# Substitutions in a nanobody against a Rhizorhabdus DUF6362 protein

The target, a DUF6362 domain-containing protein from Rhizorhabdus sp.: MITEAEEAMLWLRWLEKDDAQIVWLRANRTPWKKICWEVGLSRPAANRHWQYGIAVITWRLNGRAPSAKRSRRFVVENADRLSRKIVM

The starting nanobody, numbered sequentially along its chain: QVQLQESGGGLVQAGGSLRLSCAASGNTGDLFGMGWYRQAPGKEREFVAAIINTGTEFYADSVKGRFTISRDNAKNTVYLQMNSLKPEDTAVYYCASIFEGYWGQGTQVTVSS

Structure prediction before any mutation:
């Protein structure tokens, strides 16, 4: 009886708190201006958190976990090579 | 570990109001966001409303203007005030800790015409 909503909640648990917050706000169609205000970040910084969060979910959906030693840029760049993608 | 317990469900006439409560107990200090989902018979569970640590509230389009979510941090309790209820709001309502994946057992809300 797992629903789409329950799966999405499990996905967010894979993320660091700041990344998860921004990913969730975007998934709920929050405008970037409001997100930046809520989290106290510039738009480029908030976007980097979002990109990384999406990448981590993508890795996990493909059965992999990003190593803590890998840079956030590496994780984002290599997510494009994975077959299962997320639409949030 | 966190336990979530819903209360306040019941039978109400269309146009009426109900207030749901969700009490959280256990290791609640790290909860980031709490929310409500609902599942009508034969349908998938759907998002209703959420409140996050900053106090920002989120609502599904179908409930905006009618439902209000709020939180009492001292009591670790989240409330869903449901006004102008419609038969389409009939469902089991579940409380959830959005980012930690805990769910309550659900409380039935039935809106008769």
């Amino acid at each position: 009886m797992i629903t789409e909503a329950e799966e999405a909640m499990l996905w967010l648990r894979w993320l660091e708190k700041d990344d998860a917050q921004i990913v969730w706000l975007r998934a709920n169609r929050t405008p970037w201006k409001k997100i930046c205000w809520e989290v106290g970040l510039s738009r480029p910084a908030a976007n980097r958190h979002w990109q990384y969060g999406i990448a981590v979910i993508t890795w996990r959906l493909n059965g992999r976990a990003p190593s803590a030693k890998r840079s956030r840029r590496f994780v984002v760049e290599n997510a494009d090579r994975l077959s299962r993608k997320i639409v949030m | 570990q966190v336990q979530l317990q819903e209360s306040g469900g019941g039978l109400v006439q269309a146009g009426g109001s109900l207030r749901l409560s969700c009490a959280a107990s256990g290791n609640t200090g790290d909860l980031f966001g709490m929310g409500w989902y609902r599942q009508a018979p034969g349908k998938e569970r759907e998002f209703v409303a959420a409140i996050i640590n900053t106090g920002t509230e989120f609502y599904a389009d179908s409930v905006k203007g009618r439902f209000t979510i709020s939180r009492d941090n001292a009591k670790n309790t989240v409330y869903l005030q449901m006004n102008s209820l419609k038969p389409e709001d009939t469902a089991v309502y579940y409380c959830a800790s959005i980012f930690e994946g805990y769910w309550g057992q659900g409380t039935q809300v039935t809106v008769s015409s």

All structures and effects on binding here are presumably fair guesses from a structure prediction model; none was measured.

## F58L

F58L, in the binder's CDR2, ranked about the same as the starting design, which remained the template. Neither could be placed on the target with confidence, so no contacts could be compared.

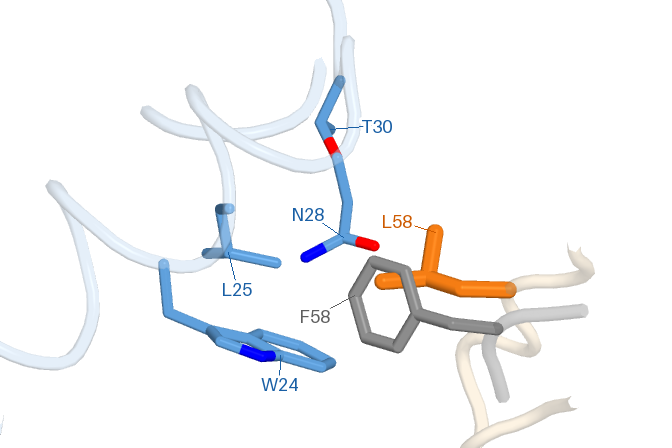
F58L near target W24, L25, N28 and T30, with the old side chain in gray, the new one in orange and the target's residues in blue. The close-ups each come from a single predicted structure, whose polar contacts are dashed; the description keeps to bonds found in a majority of the models.

## I52N/T56I/I98R

I52N/T56I/I98R ranked worse and was dropped. It changed two CDR2 residues and put a positive charge in CDR3, but the binding mode was still uncertain, and no single substitution could be blamed.

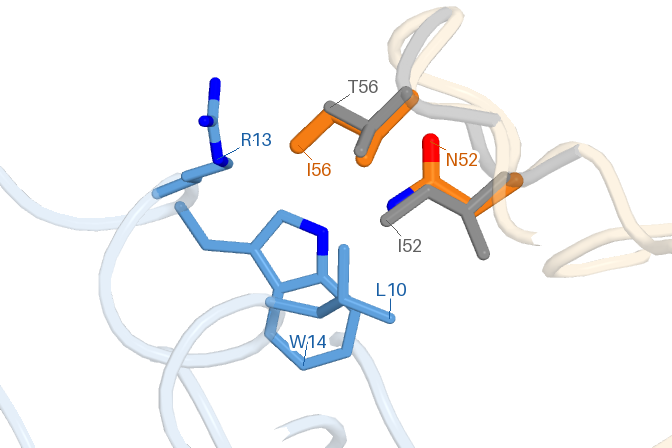
T56I and I52N with target L10, R13 and W14, the old binder laid onto the new pose.

## T54S

T54S ranked better and became the template. With this methyl group gone from CDR2, the model settled on a pose, in which the binder's S54 hydrogen-bonded to target E38. Threonine has a hydroxyl too, so serine's advantage may have been the freedom to orient it in less space.

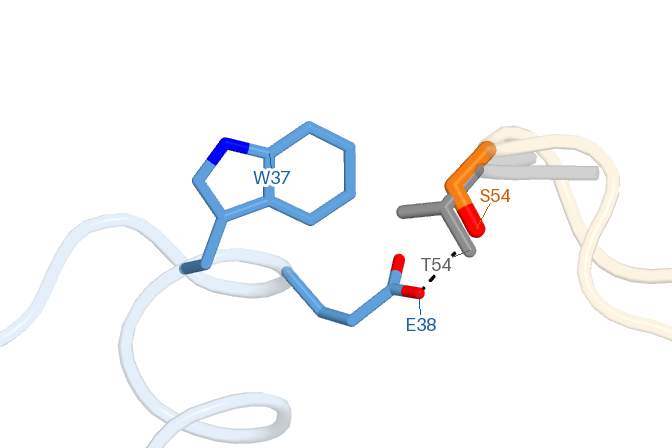
T54S with target W37 and E38, the old binder laid onto the new pose.

## F58N

The F58N variant was expected to be a weaker binder and was set aside. The binder's F58 had rested against target W24 and N28, and with asparagine there the pose became uncertain again. This template may have depended on the ring's contact surface.

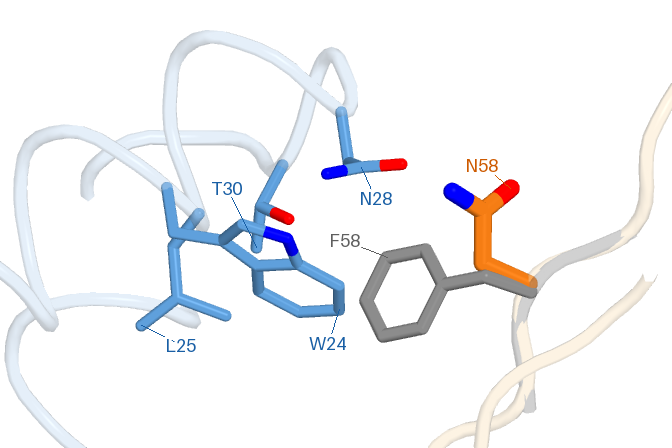
F58N with target W24, L25, N28 and T30, the variant laid onto the earlier design's pose.

## D30Y/S54V/T56Y

D30Y/S54V/T56Y ranked far worse, leaving the template unchanged. In the binder, the backbone of CDR1 residue D30 had hydrogen-bonded to target K17, S54 and T56 had both bonded to target E38, and T56 had also touched target K34. The variant had no reliable placement. Valine cannot replace serine's hydrogen bond, and tyrosine holds its hydroxyl much farther out than threonine, so losing the grip on E38 was one plausible cause.

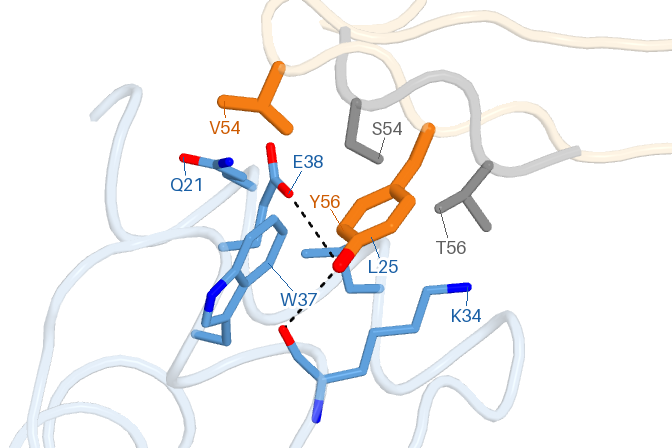
T56Y and S54V with target Q21, L25, K34, W37 and E38.

## G29S/F58N/F99L

G29S/F58N/F99L was predicted to be a stronger binder, and all three substitutions were carried forward. Binder position 29, in CDR1, made no consistent contact before or after. N58 kept the contact with target W24 but not N28, while L99 in CDR3 lay against target A20, Q21 and W24, giving up the phenylalanine's reach to L12. Since F58N alone had hurt this same template, the gain presumably came from the other substitutions or from the combination. The contacts did not explain it.

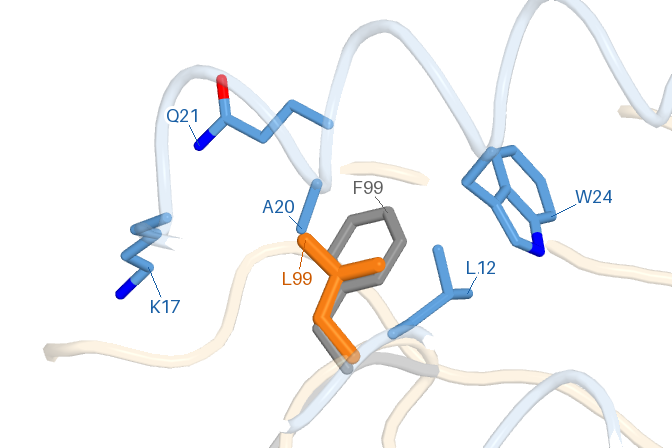
F99L with target L12, K17, A20, Q21 and W24.

## T56L

T56L improved the ranking and gave the next template. The binder's residue 56 lost its hydrogen bond to target E38 but stayed against target K34. Leucine probably suited the long aliphatic stem of that lysine, and the threonine's hydrogen bond appeared dispensable.

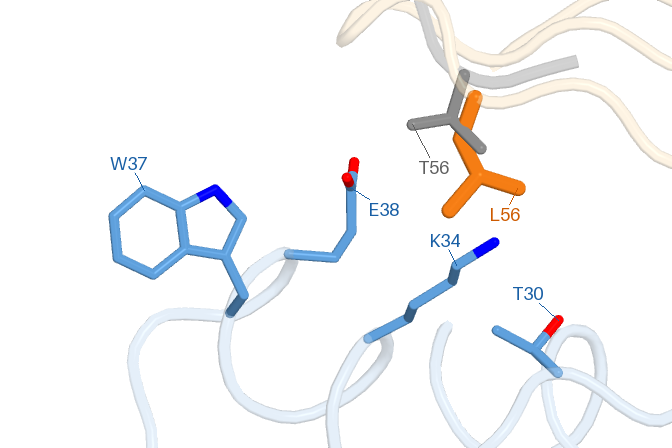
T56L with target T30, K34, W37 and E38.

## A50F/A96I/I98M

A much weaker binder was predicted for A50F/A96I/I98M, and it was discarded. The binder's A50 in CDR2 and I98 in CDR3 had both sat against target W24, while A96 grazed target M9. The variant could no longer be docked convincingly. Enlarging both alanines may have overfilled the interface, though the methionine could also have contributed.

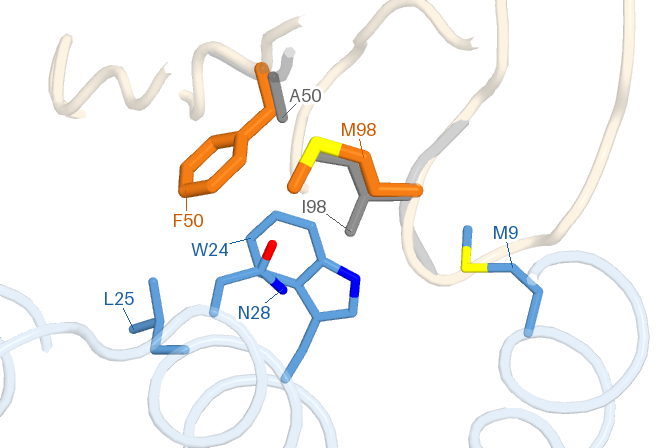
I98M and A50F with target M9, W24, L25 and N28.

## L31F/G33L/I52T

L31F/G33L/I52T ranked better and took over as the template. Binder position 31 still had no lasting contact, but L33 in CDR1 reached target W24, which the glycine had not. T52 gave up the isoleucine's contact with W24, stayed against target E38 and added a hydrogen bond to it.

The binder's F32 exchanged W24 for E38, its framework F47 met W24, and its L56 reached target T30. Binder D30 lost its bond to target K17, and binder E44 its packing against target E4. A nonpolar side chain on the indole and a hydroxyl by the carboxylate made chemical sense, but neither was tested alone.

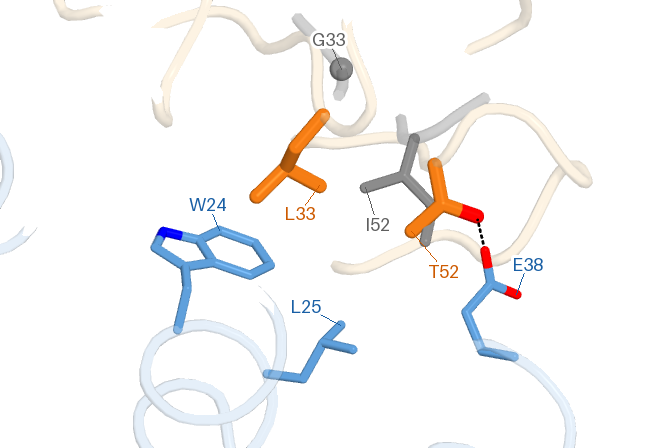
I52T and G33L with target W24, L25 and E38.

## T52N

T52N ranked below the template and was not kept. Asparagine still hydrogen-bonded to target E38 but no longer nestled against it. The binder's F32 lost target L25 and E38, and its L56 lost target T30, although its E100 gained contact with target K17. A hydrogen bond was apparently not enough, and threonine's compact, branched shape may have helped seat its neighbors.

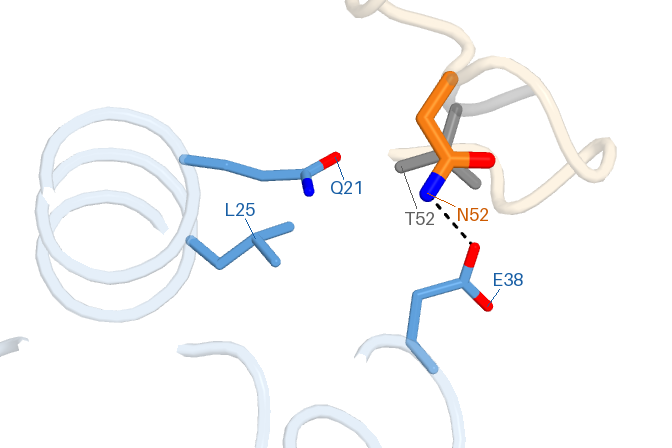
T52N with target Q21, L25 and E38.

## E100D

E100D, in CDR3, left the ranking essentially unchanged, so the template kept its glutamate. The shorter acid preserved the salt bridge with target K17 but lost a backbone hydrogen bond to target R13. Binder F32 also left target L25, and binder N58 lost a bond to the backbone of target N28. The charge seemed to matter more here than side-chain length.

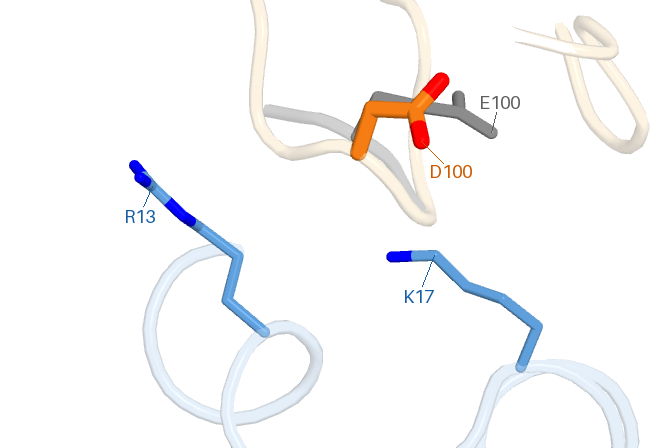
E100D with target R13 and K17.

## I98L

Conservative as it was, I98L ranked far worse and was rejected. Leucine touched target W24 just as isoleucine had, but binder F32 lost target L25, framework R45 lost target T3, and binder N58 lost its bond to the target N28 backbone. Moving the side chain's branch point may have altered how CDR3 sat on the indole, though the contacts hardly accounted for so large a drop.

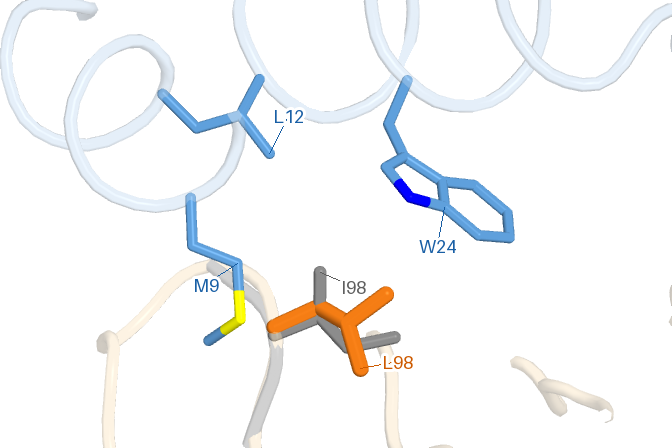
I98L with target M9, L12 and W24.

## A50Y

The A50Y variant was expected to be a far weaker binder, and the alanine stayed. Tyrosine extended the contact from target W24 to L25 and N28, but the binder's F47 and N58 both came off W24, and its L56 off target T30. The ring probably propped the surfaces apart, consistent with the earlier variant containing A50F.

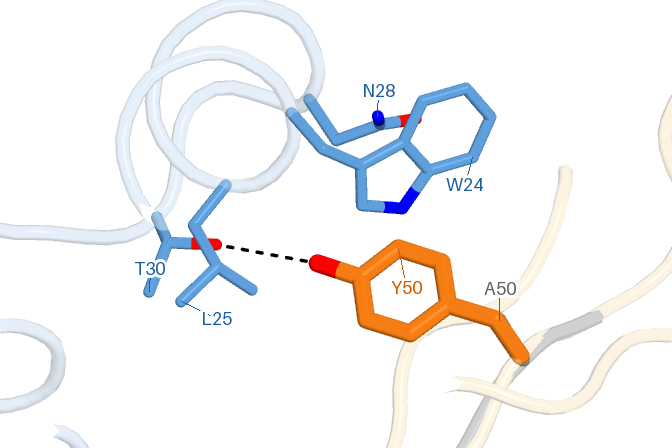
A50Y with target W24, L25, N28 and T30.

## G101E

G101E ranked much worse and was not adopted. This CDR3 glycine had only brushed target M9 and R13, whereas glutamate pressed against both and formed a salt bridge with R13. In the binder's framework, Y37 lost target A5 and R45 lost target T3, while E44 moved away from the like-charged target E4. Making room for a side chain may have tilted the framework off the target, at a cost the improved electrostatics could not repay.

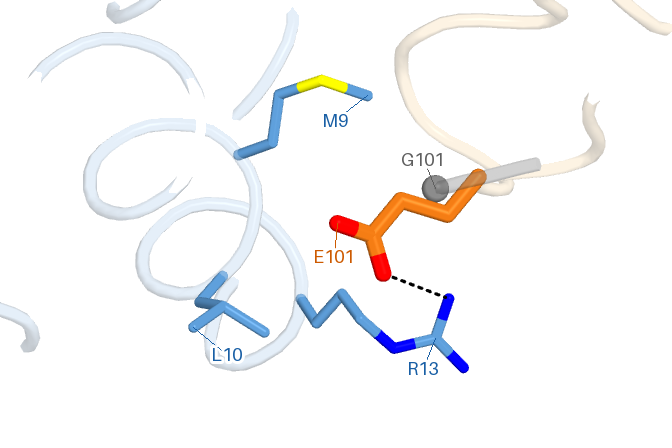
G101E with target M9, L10 and R13.

## L56R

With L56R the ranking fell sharply, so leucine was retained. The binder's L56 had lain against target T30, K34 and E38, and the arginine variant had no well-defined pose. Although arginine could in principle pair with E38, it probably brought a positive charge too close to K34.

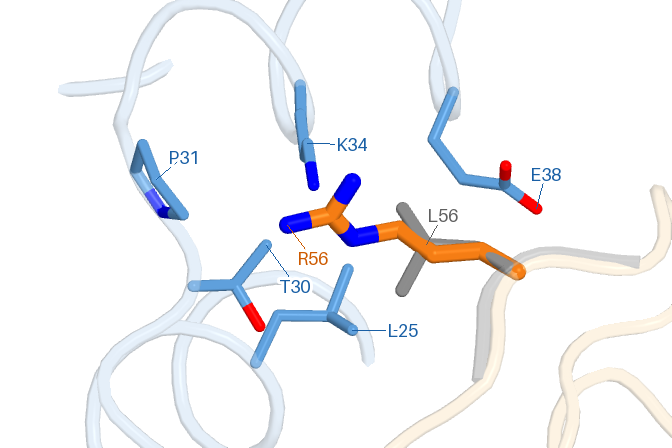
L56R with target L25, T30, P31, K34 and E38, the variant laid onto the earlier design's pose.

## T52R

T52R was predicted to be a weaker binder than the template, which stood. Arginine formed a salt bridge with target E38 and a hydrogen bond to target Q21, and binder E100 gained contact with target K17. Yet, as with asparagine, binder F32 lost target L25 and E38, and binder L56 lost target T30. The close fit around threonine seemed to be worth more than the new polar interactions.

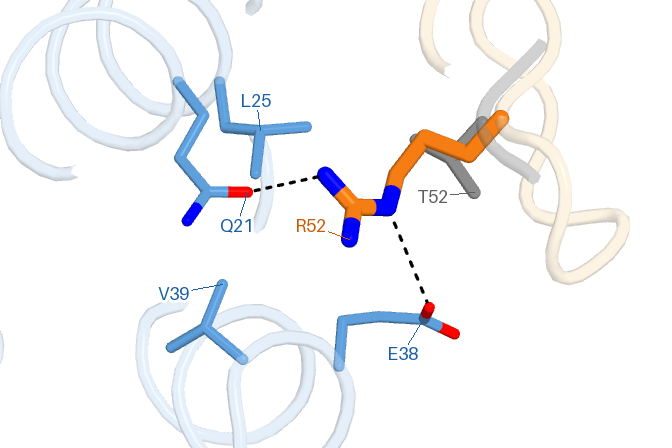
T52R with target Q21, L25, E38 and V39.

## I98M/L99N/E100I

The CDR3 variant I98M/L99N/E100I ranked far worse and was discarded. The binder's M98 kept target W24 and added M9, but N99 left target A20 and Q21 and only skimmed L12 and R13. I100 lost both the salt bridge with target K17 and the backbone bond to R13. Binder F32 shifted from target L25 and E38 to A20, and binder E44 lost target T3. Each substitution was a plausible culprit, and their effects could not be separated.

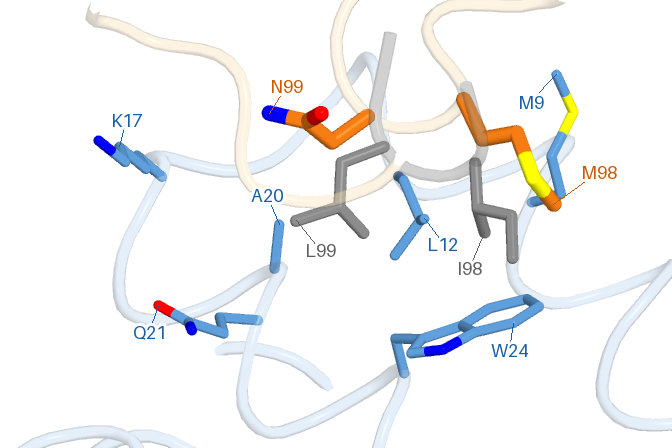
L99N and I98M with target M9, L12, K17, A20, Q21 and W24.

## L33F/T52S/S97Q

L33F/T52S/S97Q ranked worse, and the template was kept. The binder's F33 spread from target W24 onto Q21 and L25, S52 kept only the hydrogen bond to target E38, and Q97 in CDR3 grazed target M9 as serine had. Once more, binder F32 lost target L25 and E38, and binder L56 lost target T30. The same losses had followed both single replacements of T52, which suggested a role for T52S without isolating it.

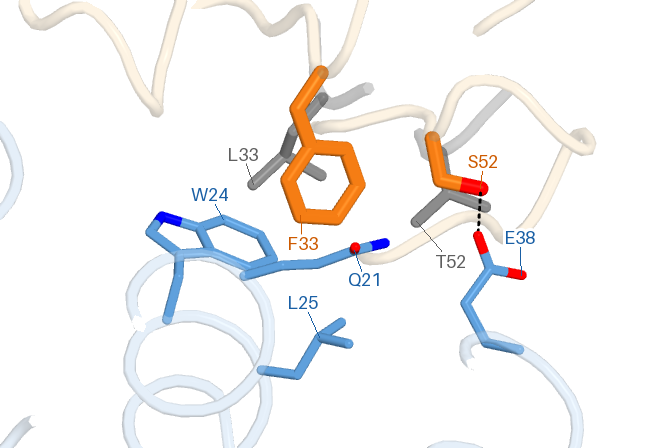
L33F and T52S with target Q21, W24, L25 and E38.

## The best design and what the target favors

The best design carried G29S/L31F/G33L/I52T/T54S/T56L/F58N/F99L. It ranked far better than the start, with a predicted interface of moderate confidence.

Its sequence: QVQLQESGGGLVQAGGSLRLSCAASGNTSDFFLMGWYRQAPGKEREFVAAITNSGLENYADSVKGRFTISRDNAKNTVYLQMNSLKPEDTAVYYCASILEGYWGQGTQVTVSS

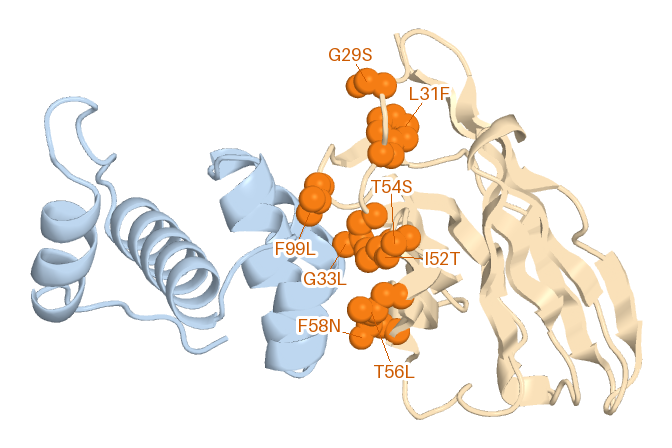
The whole final complex, with the target in pale blue, the binder in pale orange and the side chains that differ from the start as orange spheres.

The predictions favored a closely fitted, mostly nonpolar surface around target W24, supplied by the binder's L33, F47, A50, N58 and I98. Position 50 did best small, and position 98 as isoleucine. Beside this patch, binder L99 covered target A20 and Q21, and binder F32 lay against target Q21, L25 and E38.

At target E38, the predictions preferred small hydroxyl side chains, threonine at binder position 52 and serine at 54, with leucine at 56 against target T30 and K34. Either acid served at binder position 100, opposite target K17. The framework contributed too, although it was never varied: Y37 and W103 touched target M9, while R45 and D61 formed salt bridges with target E6 and R29, respectively.

The changes to avoid, on these predictions, were an aromatic ring at binder position 50, arginine at 56, glutamate in place of G101, and even small changes of shape at 52 and 98. Added contacts and salt bridges repeatedly ranked worse when the surrounding packing was lost.